Side-chain swaps in a nanobody against nitric oxide synthase

The target is nitric oxide synthase from Burkholderiales.

Target sequence: MSTPSKLLILVGTMTNTAEYVAQAIEMDCADLVSSIEVRLMDGLGIQVFEEDALYVICTSTYGAGDVPDNARHLYESLASEPKYLGSVRYGVIALGDSVYPQTFCNGGLRFDERLADLGAVRIGEVFRHDASAGTEPEVVCTAWAREWLAFALNATT

Starting nanobody, numbered sequentially along the chain: QVQLQESGGGLVQAGGSLRLSCAASGRTSGISMMGWYRQAPGKERELVATILSVGMIIYADSVRGRFTIARDNAKNTVYLQMNSLNPEDTAVYYCNAQRIRRGSAGLDQYWGQGTQVTVSS

All structures and binding outcomes here are computational estimates, and none has been measured.

Q: What happens when the starting nanobody takes L52F, I58V and Y59F, all in CDR2?

A: The variant is predicted to bind better and becomes the baseline for comparison. Binder L52 reaches only target E147, whereas F52 also lies against W144, W148 and F151, an aromatic patch that plausibly suits a ring. Binder V58 keeps target F151 but loses G124, and position 59 has no consistent contact either way. Since the swaps come together, none can take the credit yet.

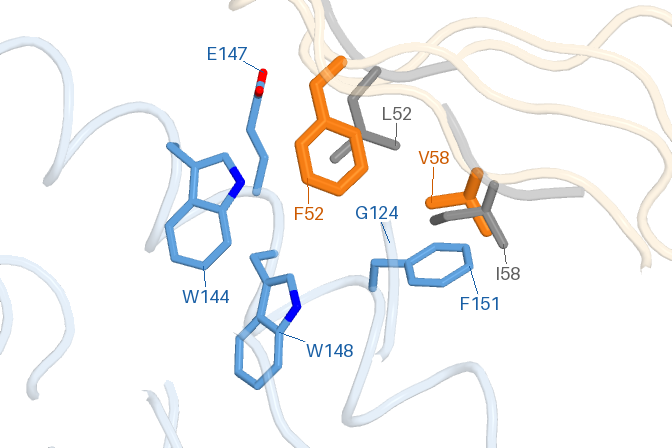
L52F and I58V beside target G124, W144, E147, W148 and F151, with old side chains gray, new ones orange and target residues blue. Here and below, any dashes link polar atoms that lie close in one sampled model; the text follows the consensus of the predictions, so the two can differ.

Q: How do S53R and M56H in CDR2 fare with A105I in CDR3?

A: The modelled interface deteriorates sharply, so the baseline stands. Binder R53 keeps a backbone hydrogen bond to target E147 but loses serine's additional one. Binder H56 gives up target G124 and W148 while reaching F127 and the E125 backbone, and binder I105 settles against target L32. The lost serine bond may matter, though it is not isolated.

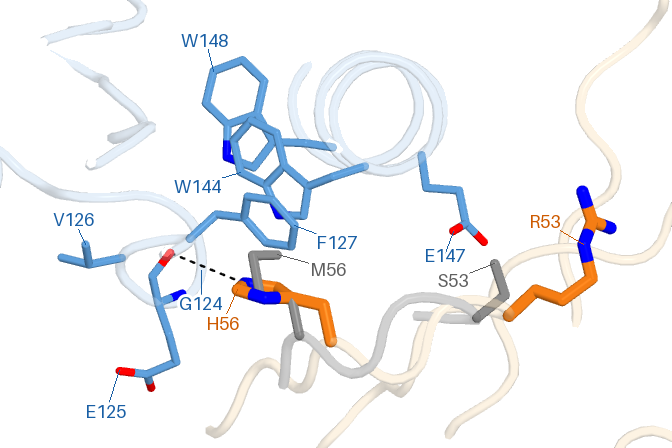
M56H and S53R with target E125, F127, W144, E147 and W148.

Q: What does M56V do in CDR2?

A: It is predicted to be advantageous and is carried forward. Binder V56 retains target E125 and W144 and trades G124 and W148 for F127. Neighboring binder I57 gains a backbone-to-backbone hydrogen bond with target E125, suggesting that the short, branched valine lets the two chains draw together.

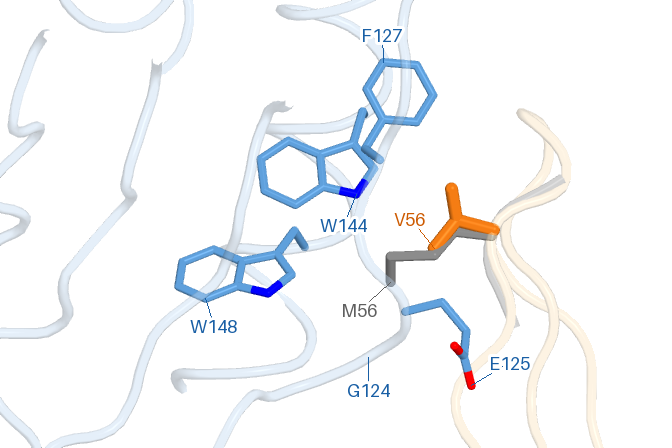
M56V with target G124, E125, F127, W144 and W148.

Q: What follows from M33Q in CDR1 with V56L and F59L in CDR2?

A: The variant is predicted to bind far worse and is dropped. In the baseline, binder M33 meets target E147 and F151, binder V56 meets target E125, F127 and W144, and binder F59 grazes target E125. The variant cannot be placed reliably, so added polarity at 33 and altered shape at 56 are only possible causes.

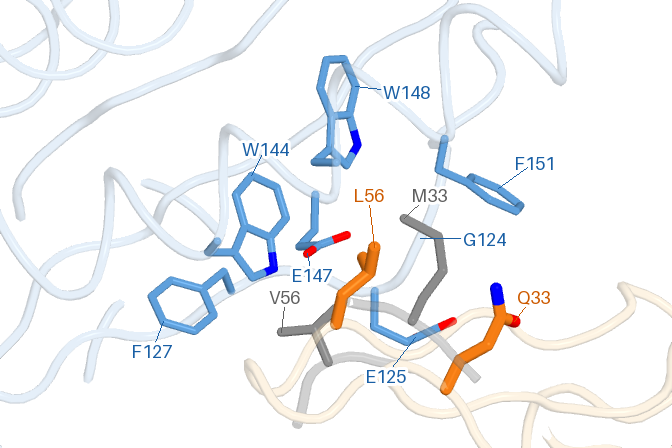
V56L and M33Q with target E125, F127, W144, E147 and F151.

Q: How does R101F in CDR3 turn out?

A: It is predicted to be severely damaging, and arginine stays. Binder R101 makes a backbone hydrogen bond to target R146, while the variant has no dependable binding position. Phenylalanine has the same backbone, so this contact does not explain the result.

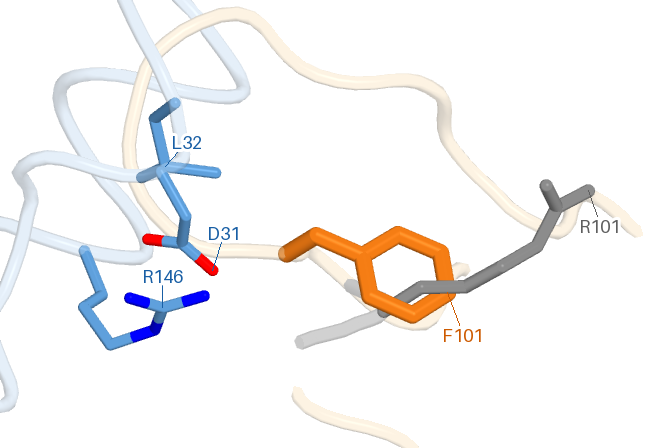
R101F laid onto the baseline pose, with target D31, L32 and R146.

Q: What is the effect of I57G in CDR2?

A: The modelled interface improves greatly, making this the baseline. Binder G57 keeps isoleucine's backbone-to-backbone bond with target E125, and binder A105 gains contact with target L32. Glycine may let the loop hold that bond with less strain, but the contacts alone hardly account for so large a gain.

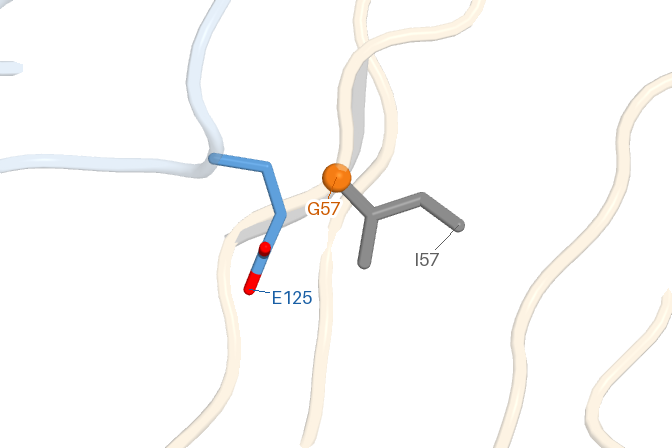
I57G beside target E125.

Q: What comes of L107I in CDR3?

A: It is predicted to be tolerated, with no clear change, so leucine stays. The side chain moves from target N154 to A150. Binder M33 and R101 gain backbone bonds to target E147 and R146, respectively, while binder V54, S104 and A105 lose contacts with target A143, D31 and L32. These changes may roughly cancel.

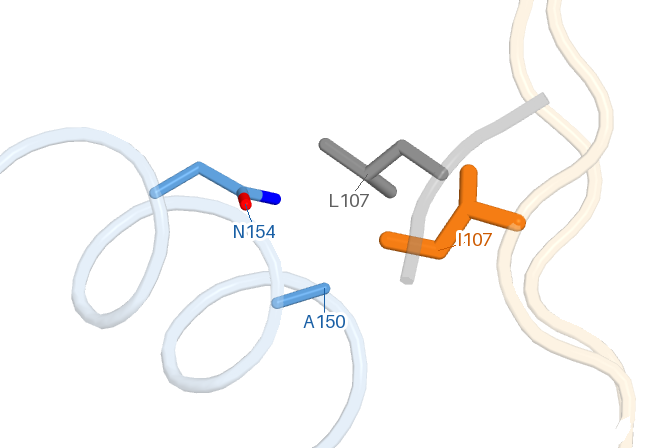
L107I with target A150 and N154.

Q: And L107M at the same position?

A: Predicted binding is about the same, and the baseline is kept. Binder M107 only brushes target A150 and N154, and the changes elsewhere match those with isoleucine. Leucine's close contact with target N154 therefore seems dispensable.

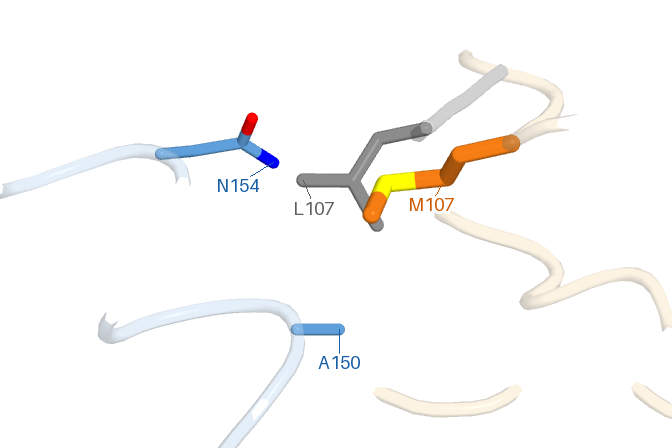
L107M with target A150 and N154.

Q: What happens with S53R and V54I in CDR2 plus S104R in CDR3?

A: The variant is predicted to bind much worse and is discarded. Binder R53 again lacks one of serine's bonds to target E147. Binder I54 loses target F127 but gains a backbone bond to E147, and binder R104 loses the backbone pairing with target D31. The nanobody shifts, and its A105 leaves target L32, L153 and N154. Crowding by larger side chains is plausible, but no single swap can be blamed.

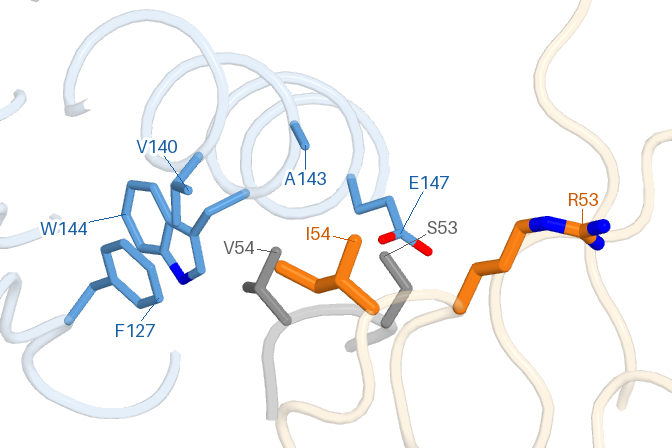
V54I and S53R with target F127, A143, W144 and E147.

Q: How does S32M in CDR1 fare?

A: It is predicted to be highly damaging and is not kept. Binder S32 rests against target E147, and with methionine no trustworthy arrangement emerges. A small polar residue probably fits beside this carboxylate more easily than a long nonpolar one.

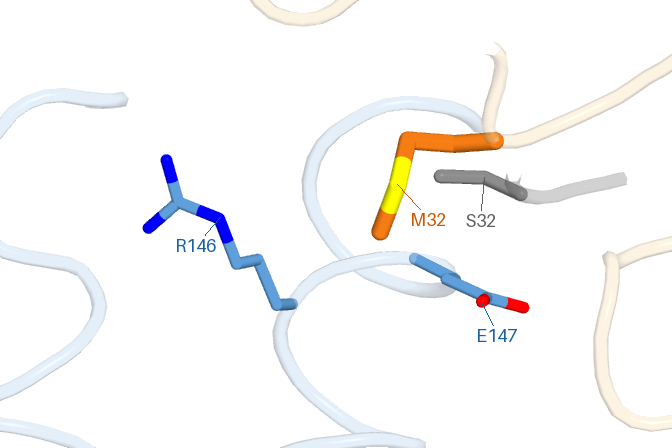
S32M with target R146 and E147.

Q: What do V54F and F59Y in CDR2 do alongside A105L in CDR3?

A: The modelled interface deteriorates greatly, and the baseline holds. Binder F54 keeps target A143 but leaves F127 and W144 for V140, while binder Y59 still only skims target E125. Binder L105 keeps target L32 but loses L153 and the bond to N154. Binder S104 and L107 lose contacts too. Binder R102 gains a salt bridge to target D28, yet approaches the like-charged R146. Positions 54 and 105 may lack room, though their effects cannot be separated.

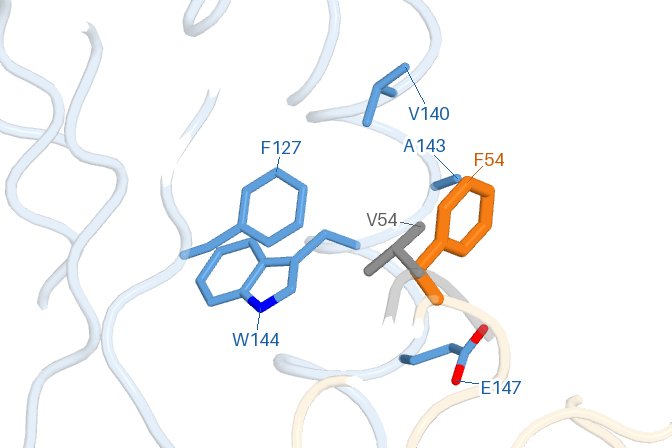
V54F with target F127, V140, A143 and W144.

Q: What is the result of L107Y in CDR3?

A: The variant is predicted to bind worse, so leucine remains. Binder Y107 keeps contact with target N154 and adds a hydrogen bond to it. Changes elsewhere resemble those with isoleucine and methionine, but binder A105 also loses target L153. The bulky ring may disturb the loop more than its new bond repays.

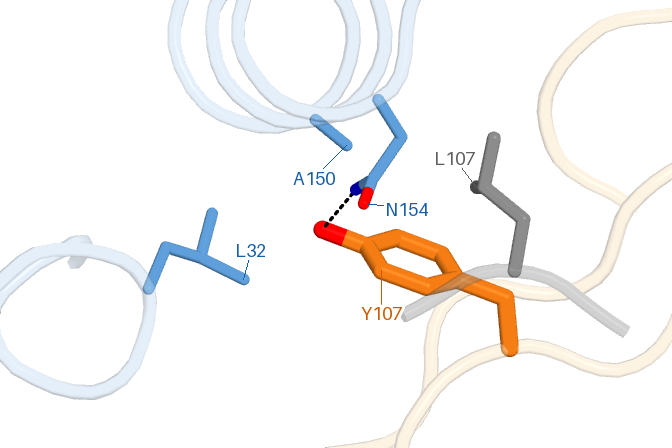
L107Y with target L32, A150 and N154.

Q: What does F52E do in CDR2?

A: It is predicted to be very damaging and is set aside. Binder F52 nestles among target W144, E147, W148 and F151, whereas the variant finds no convincing placement. Glutamate would put a negative charge against aromatic rings and beside another carboxylate, which is probably costly.

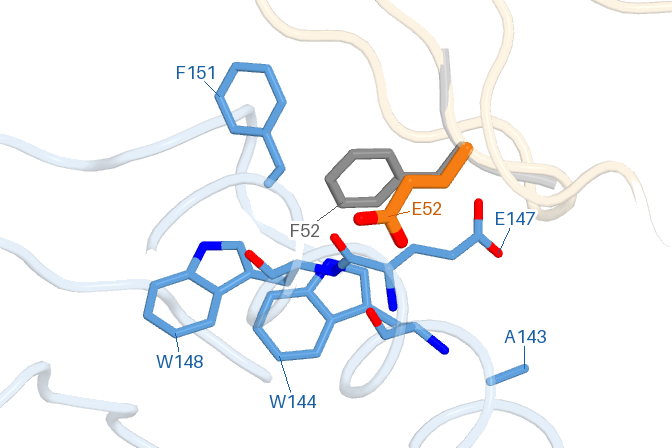
F52E laid onto the baseline pose, with target W144, E147, W148 and F151.

Q: And F52L, which restores the starting residue?

A: This variant is predicted to bind far worse, so phenylalanine stays. Its position on the target is uncertain even though leucine is nonpolar. Because this swap stands alone, it suggests that the baseline depends on the broad ring reaching target W144, W148 and F151, which leucine misses in the starting design.

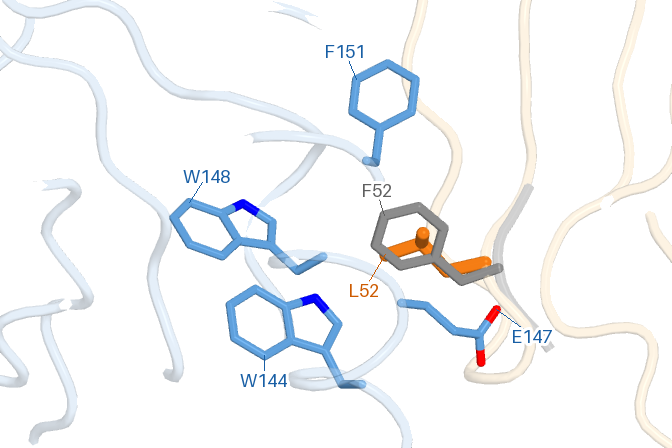
F52L laid onto the baseline pose, with target W144, E147, W148 and F151.

Q: How do F52Y and S53Q in CDR2 combine with L107M in CDR3?

A: Together they are predicted to be severely damaging, and none is kept. No reliable complex shows what becomes of the old contacts. Since L107M alone is tolerated, the likelier causes are tyrosine's hydroxyl in the target's aromatic patch, the loss of serine's bond to target E147, or both.

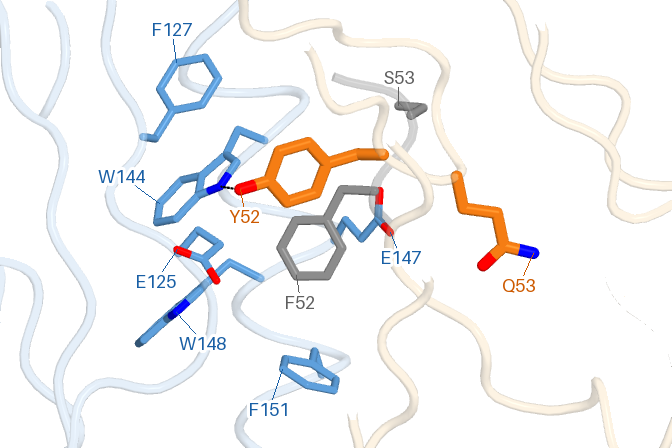
F52Y and S53Q with target W144, E147, W148 and F151.

The best design overall carries L52F, M56V, I57G, I58V and Y59F. It has a confidently modelled interface and is predicted to bind far better than the start.

Final sequence: QVQLQESGGGLVQAGGSLRLSCAASGRTSGISMMGWYRQAPGKERELVATIFSVGVGVFADSVRGRFTIARDNAKNTVYLQMNSLNPEDTAVYYCNAQRIRRGSAGLDQYWGQGTQVTVSS

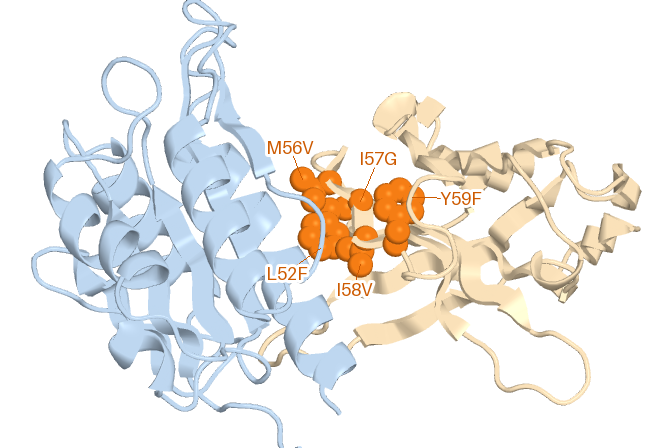
The final complex, with the target pale blue, the binder pale orange and side chains that differ from the start as orange spheres.

The predictions favor a binder whose CDR2 covers target W144, W148 and F151, with phenylalanine at 52 central to the fit. They favor valine at 56, against target F127 and W144, and glycine at 57, whose backbone pairs with target E125. Binder S53, bonded to target E147, and the compact binder residues V54 and A105 look worth keeping, although that evidence comes only from combined swaps.

Binder S32 and R101 are preferred over methionine and phenylalanine, respectively, while position 107 accepts leucine, isoleucine or methionine. The predictions disfavor glutamate or leucine at 52, tyrosine at 107 and, less certainly, added bulk at the binder's small interface residues.